# Side-chain changes in a nanobody against a LytTR-type domain

A binder at this site must cover the greasy side chains of a strand-rich surface while accommodating the charges and exposed backbone among them. The target is an HTH LytTR-type domain-containing protein from Cytophagales, possibly one domain of it, and the binder is a 122-residue nanobody. All structures, and all verdicts on whether binding rises, falls or holds, are computed rather than measured.

Target sequence: MKQTSISIGGRQNVNPKEVIRLQADINYTRVFLADGKKILVATTLKEIEIRFSAFPKFVRINKSVIINIDCIKYINDEQIIFQNGETLTPSRRRKKAFFAIYHH

Starting nanobody: QVQLQESGGGLVQAGGSLRLSCAVSGSVFRILRTDWYRQAPGKQRELVASLALVSNIYYADSVKGRFTITRDNAKNTVYLQMNSLKPEDTAVYYCHAKVALRSSRGRVPHYWGQGTQVTVSS

The predicted pose of the binder on its target:
Amino acid sequence: MKQTSISIGGRQNVNPKEVIRLQADINYTRVFLADGKKILVATTLKEIEIRFSAFPKFVRINKSVIINIDCIKYINDEQIIFQNGETLTPSRRRKKAFFAIYHH
Amino acid sequence: QVQLQESGGGLVQAGGSLRLSCAVSGSVFRILRTDWYRQAPGKQRELVASLALVSNIYYADSVKGRFTITRDNAKNTVYLQMNSLKPEDTAVYYCHAKVALRSSRGRVPHYWGQGTQVTVSS
Repeated sequence: MKQTSISIGGRQNVNPKEVIRLQADINYTRVFLADGKKILVATTLKEIEIRFSAFPKFVRINKSVIINIDCIKYINDEQIIFQNGETLTPSRRRKKAFFAIYHH
Repeated sequence: QVQLQESGGGLVQAGGSLRLSCAVSGSVFRILRTDWYRQAPGKQRELVASLALVSNIYYADSVKGRFTITRDNAKNTVYLQMNSLKPEDTAVYYCHAKVALRSSRGRVPHYWGQGTQVTVSS
């Protein structure tokens, strides 16, 4: 896949390979990078989803979170652990939405 | 551990349809994403369609409106319905999946099928 930077607003760009997840924070979006940096932008998660739509590795799992599934190191019943060691512990409701296709 | 088995390829006249299947077997906790790639002779492998989780779907521009990716959760099988086929759709089609294993660690490797030939005659 040919890889260039993606605008996330505020005159800031990111390399999609370096983004592990994006989290809605009221009217802002927090962008979590593989190196541990976090960027806060005024661009909504809905708008970010559109900008990232060409990259199927980015999956919106609920109202608040888009994850890069290529950055997942481990996933089990309790949490998602990313390659950089960061974790995401879904709420019970988000866990169901994330795994809806494999209920049984 | 995990195997992907494609089926449904073959020879079809232009304007025709085929449905490809990708059956996932083995010790699977979750299939996070399933993709269809294709590779025509002399060309690089290209992503055709992707289905992640419940409804995150991608299609390459060259196939939008003609191809549909779906999933049957009971059979652990992903389908690619290919309508209005054109000679330029001729390629080997590969299934690819990113799969969380049932192992104690829940590793998330990716797997490739062996491919199925689709040939569209004019």

Numbering runs sequentially along each chain, not by an antibody scheme. Mutations are always in the binder, and each variant is compared with the template, the best design so far.

## 1. V54R

For the V54R variant, the interface is predicted to bind worse. In the template, CDR2's Val54 rests against target Ile101. Arginine brings length and charge to this nonpolar contact, but the variant cannot be placed reliably, leaving the cause open.

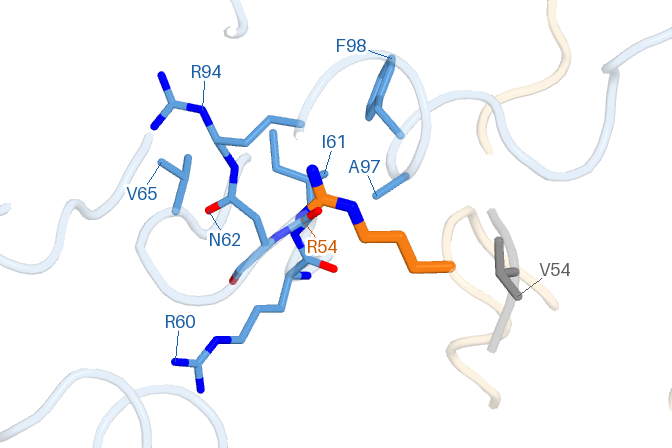
V54R overlaid on the template's pose, with the old side chain gray, the new one orange and target residues, including Arg60, Ile61 and Phe98, blue. Each close-up shows one of several predicted models, with close polar atoms joined by dashes; a bond that most other predictions lack is treated as absent in the text.

## 2. R30V and R105W

The R30V/R105W variant's predicted binding underperforms the template. Arg30 in CDR1 hydrogen-bonds to the backbone of target Tyr102, and Arg105 in CDR3 lies against target Tyr74. Both replacements remove a positive charge, and no dependable model emerges to show which matters.

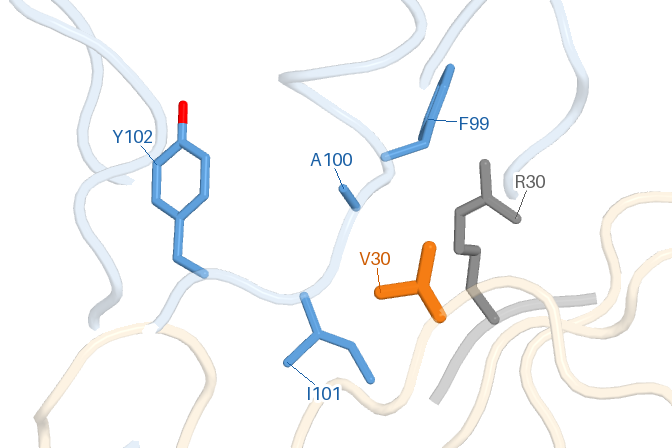
R30V with target Phe99, Ile101 and Tyr102.

## 3. L53F and N56K

With L53F and N56K in CDR2, predicted binding roughly matches the template. Phe53 keeps leucine's contacts with target Val59 and Ile101 and adds Ile61, Ile67, Ile69 and Tyr102. Lys56 touches Val59, as asparagine does. Wider hydrophobic coverage brings no net gain in this pairing.

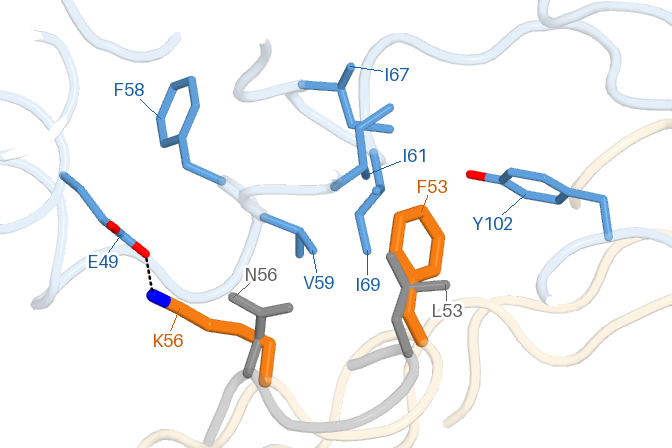
L53F and N56K with target Val59, Ile61, Ile67 and Ile69.

## 4. H110D

What H110D produces is essentially unaltered predicted binding. Neither histidine nor aspartate at this CDR3 position holds a steady target contact, although binder Arg105 loses touch with target Tyr74. The starting design remains the template.

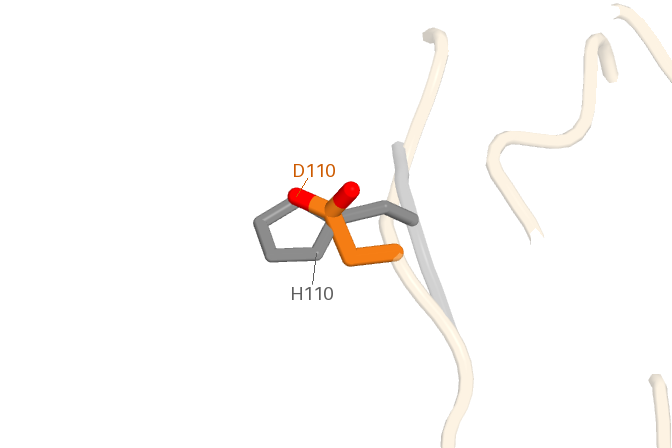
H110D, with no target residue near enough to draw.

## 5. Y58E and R105Q

What Y58E and R105Q do to predicted binding is reduce it. They remove the ring of CDR2's Tyr58 from target Ala54 and the charged tip of Arg105 from beside target Tyr74. The variant's placement is uncertain, and the two effects cannot be separated.

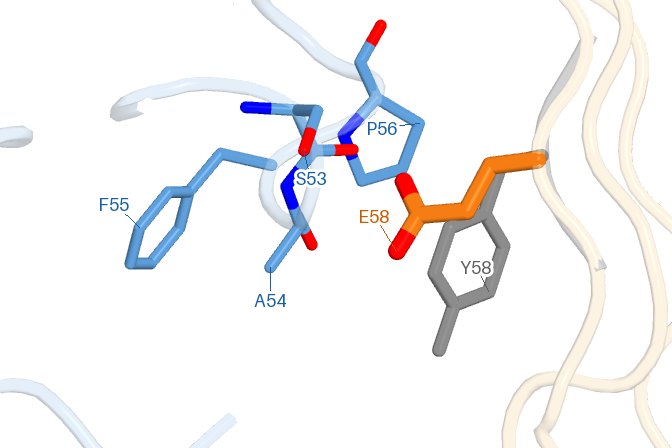
Y58E overlaid on the template's pose, with target Ala54, Phe55 and Pro56.

## 6. S50R and Y58L

For S50R with Y58L, the modelled interface binds worse. These CDR2 positions meet target Pro56 and Ala54, respectively, in the template. Arginine may crowd a space that suits serine, but no trustworthy structure is available to check this.

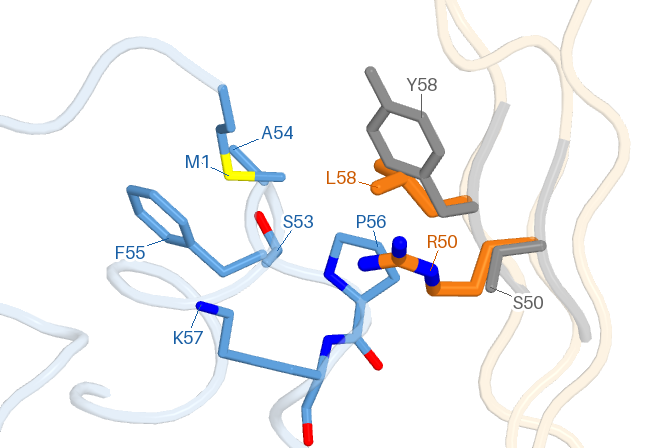
S50R and Y58L overlaid on the template's pose, with target Ala54, Pro56 and Lys57.

## 7. R105Y

The R105Y variant's expected binding falls below the template's, and its position on the target becomes unclear. This lone mutation suggests that target Tyr74 suits arginine's flexible, positive side chain better than another ring, consistent with the tryptophan and glutamine variants.

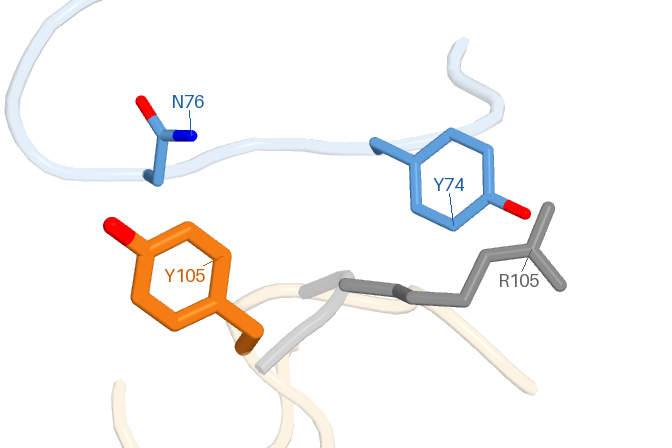
R105Y with target Tyr74 and Asn76.

## 8. L32W and L53I

With L32W and L53I, computed binding trails the template. CDR1's Leu32 only grazes target Ile69, Ile72 and Ile75, while Leu53 sits on Val59 and Ile101. Tryptophan adds bulk and isoleucine branches nearer the backbone; either could spoil the fit, and the binding mode is unresolved.

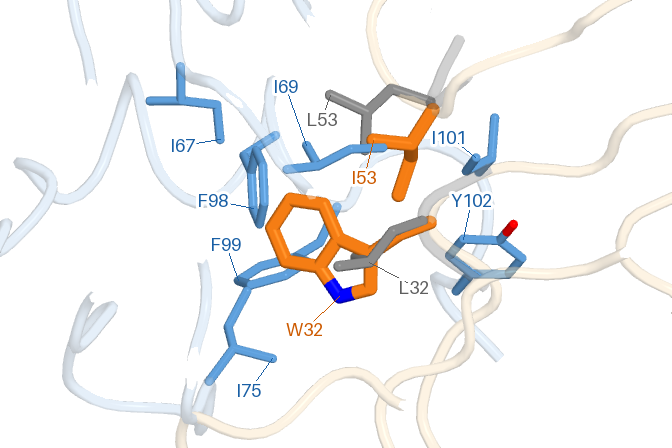
L32W and L53I overlaid on the template's pose, with target Ile69, Ile75 and Ile101.

## 9. R30Y and V108F

R30Y and V108F produce weaker predicted binding. Rings replace both the arginine that bonds to target Tyr102's backbone and the compact CDR3 valine beside target Tyr74. No convincing complex results, so neither mutation can be singled out.

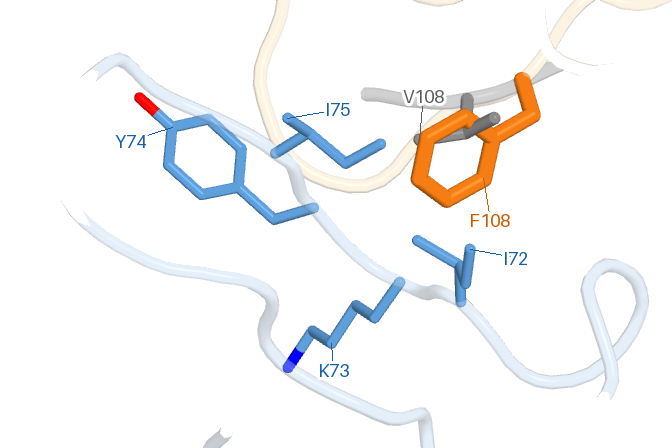
V108F with target Ile72, Lys73, Tyr74 and Ile75.

## 10. P109E

What P109E does to predicted binding is improve it greatly, and this variant becomes the template. CDR3 position 109 has no steady target contact before or after. Elsewhere, binder Lys98 exchanges its contact with target Ile69 for a salt bridge to Asp70, Phe29 reaches Ile75, and Arg105 gains a backbone hydrogen bond to Asn76. Removing proline's rigid ring may let the loop settle better, though the new charge could also contribute.

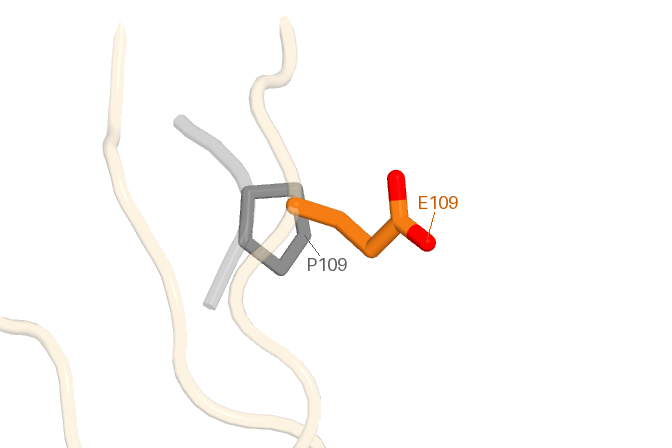
P109E, with no target residue close enough to draw.

## 11. F29E and R33Q

For F29E with R33Q, both in CDR1, the interface is predicted to bind worse. Phe29 covers target Ile75, Asn76 and Asp77, whereas glutamate merely brushes His103. Gln33 gives up arginine's salt bridge to target Asp70 and scarcely reaches Ile69. Binder Asn56 and Arg105 also lose hydrogen bonds. Lost packing and lost charge pairing are both plausible causes.

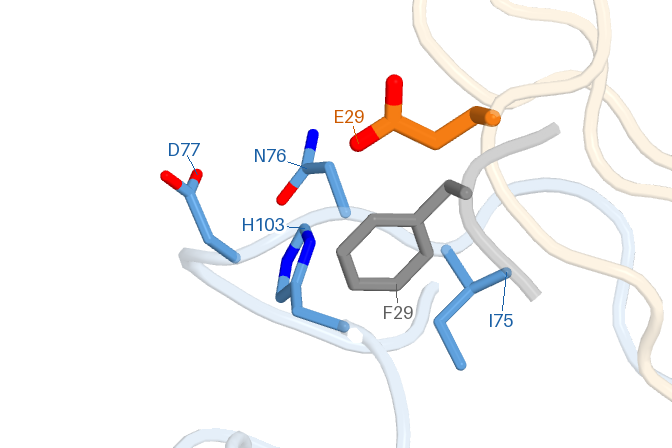
F29E with target Ile75, Asn76, Asp77 and His103.

## 12. S55T and V108D

The S55T/V108D variant's predicted binding underperforms the template by far, with no reliable placement. CDR2's Ser55 hardly meets target His104, but Val108 lies against Ile72 and Lys73 and pairs its backbone with Lys73. Burying a carboxylate there would probably be costly.

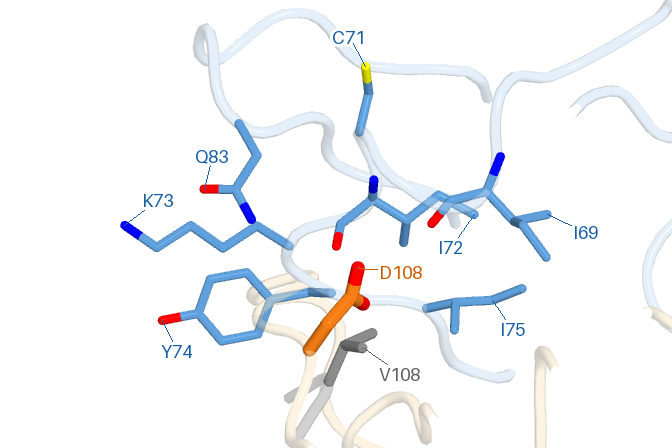
V108D overlaid on the template's pose, with target Ile72, Lys73 and Tyr74.

## 13. S50I and V108D

With S50I and V108D, expected binding stands far below the template, and the arrangement is again uncertain. Ser50 has only a glancing contact with target Pro56. The repeated large loss points toward the shared Asp108, although it is never tested alone.

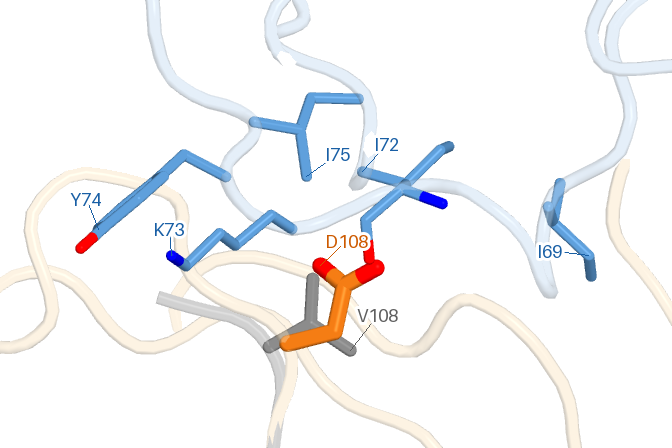
V108D overlaid on the template's pose, with target Ile69, Ile72 and Lys73.

## 14. L53I and S104D

L53I and S104D leave predicted binding about unchanged. Ile53 loses target Ile101 and only skims Val59, which binder Val54 now contacts, perhaps in compensation. CDR3 position 104 stays at the fringe of target Tyr74. This tolerance hints that L32W drives the loss in variant 8, though the templates differ.

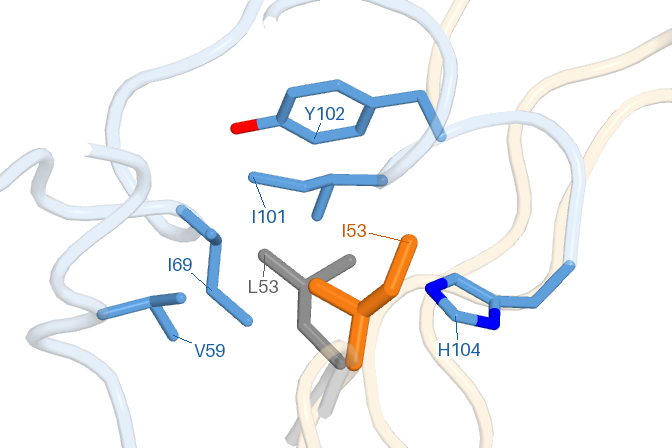
L53I with target Val59, Ile69 and Ile101.

## 15. V54R and H110D

What V54R and H110D do to predicted binding is improve it, and both join the template. Where valine touches target Ile101 and Tyr102, Arg54 lies along Ile61 and Ile101 and hydrogen-bonds to the backbone of Arg60 and Ile61. Asp110 makes no steady contact. Neither mutation helps the starting design alone, so the gain appears to depend on their pairing or on Glu109.

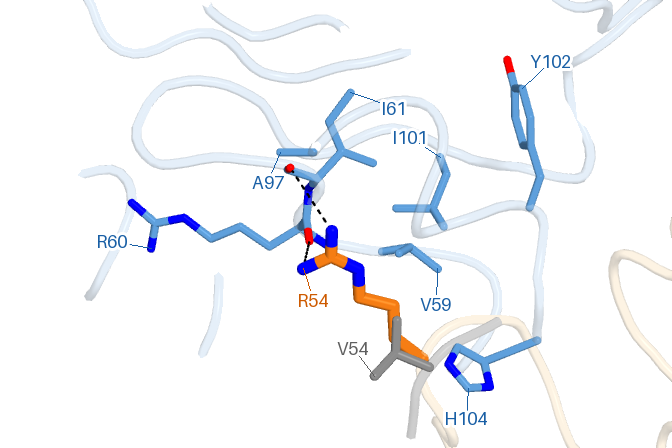
V54R with target Arg60, Ile61, Ile101 and Tyr102.

## 16. F29W and Y58R

For F29W with Y58R, the modelled interface binds about the same. Trp29 spans target Ile75, Asn76 and Asp77, where this template's phenylalanine meets only Asn76. Arg58 retains target Pro56 and bonds to Ala54's backbone, while binder Arg54 loses its packing against Ile61. The added contacts bring no clear advantage.

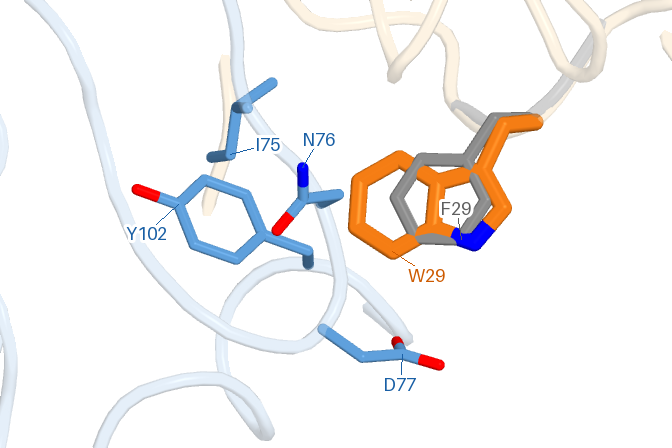
F29W with target Ile75, Asn76 and Asp77.

## 17. K98G

The K98G variant's predicted binding underperforms the template. Glycine removes this CDR3 position's contact with target Asp70, and binder Arg54 and Arg105 lose their packing against Ile61 and Tyr74. The loss may reflect a missing positive charge beside the acid, a looser loop, or both.

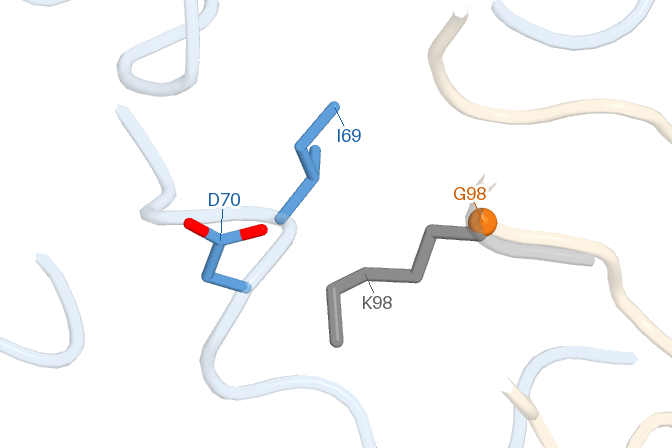
K98G with target Ile69 and Asp70.

## 18. A52V and Y58E

With A52V and Y58E in CDR2, predicted binding outperforms the template, and both are carried forward. Val52 settles against target Pro56 and Ile69, which alanine hardly reaches. Glu58 keeps Pro56 and adds a salt bridge to target Lys2. Binder Asn56 gains a hydrogen bond to Pro56's backbone, while Arg54 releases Ile61. Either mutation could account for the gain, and Y58E's poorer showing with R105Q suggests that context matters.

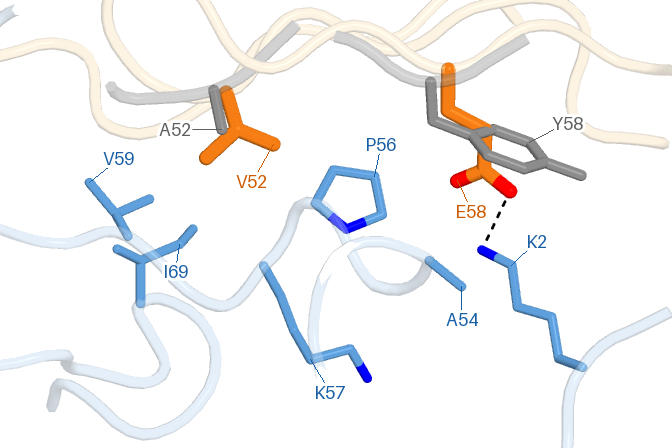
A52V and Y58E with target Lys2, Pro56 and Ile69.

## 19. L53A and V108Y

L53A and V108Y produce far weaker predicted binding, without a credible complex. Alanine shortens the side chain covering target Val59, and tyrosine enlarges the one fitted against Ile72, Lys73 and Tyr74. A cavity, crowding or both may be responsible.

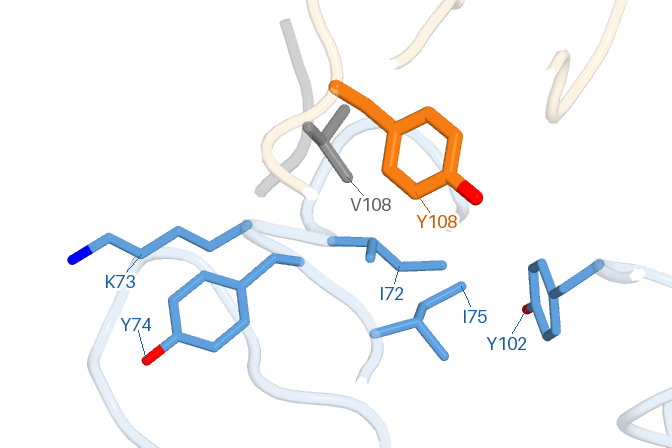
V108Y with target Ile72, Lys73 and Tyr74.

## The resulting design

Variant 18 is the best overall, carrying A52V, V54R, Y58E, P109E and H110D. It is predicted to bind far better than the starting design, with moderate confidence in the modelled interface.

Final nanobody: QVQLQESGGGLVQAGGSLRLSCAVSGSVFRILRTDWYRQAPGKQRELVASLVLRSNIEYADSVKGRFTITRDNAKNTVYLQMNSLKPEDTAVYYCHAKVALRSSRGRVEDYWGQGTQVTVSS

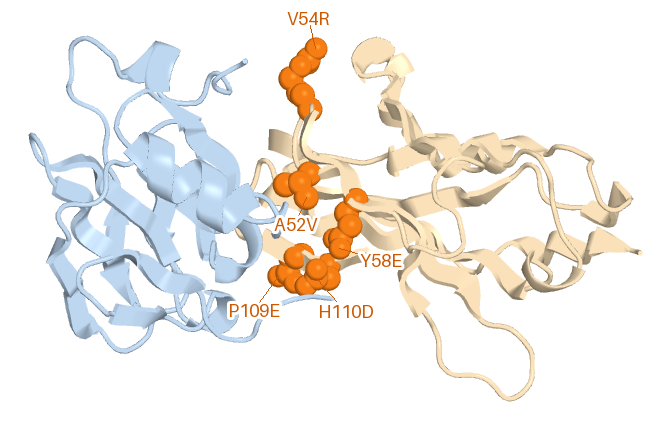
The final complex, with the target pale blue, the binder pale orange and side chains that differ from the start as orange spheres.

## What the target asks of a binder

The predictions favor a CDR3 that runs along the target's strand, with binder Gly106 and Val108 pairing backbones with Ile75 and Lys73, and Arg105 and Arg107 flanking Tyr74. They favor arginine at 105, compact valine at 108, and glutamate over proline at 109, despite its lack of steady contact.

Near target Asp70, they favor the positive side chains of binder Arg33 and Lys98. The nonpolar surface suits an aromatic residue at binder position 29 over Ile75, leucine or a similarly substantial hydrophobe at 53 over Val59, and valine at 52 against Pro56 and Ile69. Glu58 complements target Lys2, though its benefit is not isolated. Arg54 helps only in combination and holds no steady contact in the final model.

The clearest changes to avoid are tyrosine at 105 and glycine at 98. Paired mutations also caution against acids or rings at 108, larger residues at 32 and 50, and replacing Arg30, which bonds to the target's backbone. More contact alone does not ensure stronger predicted binding.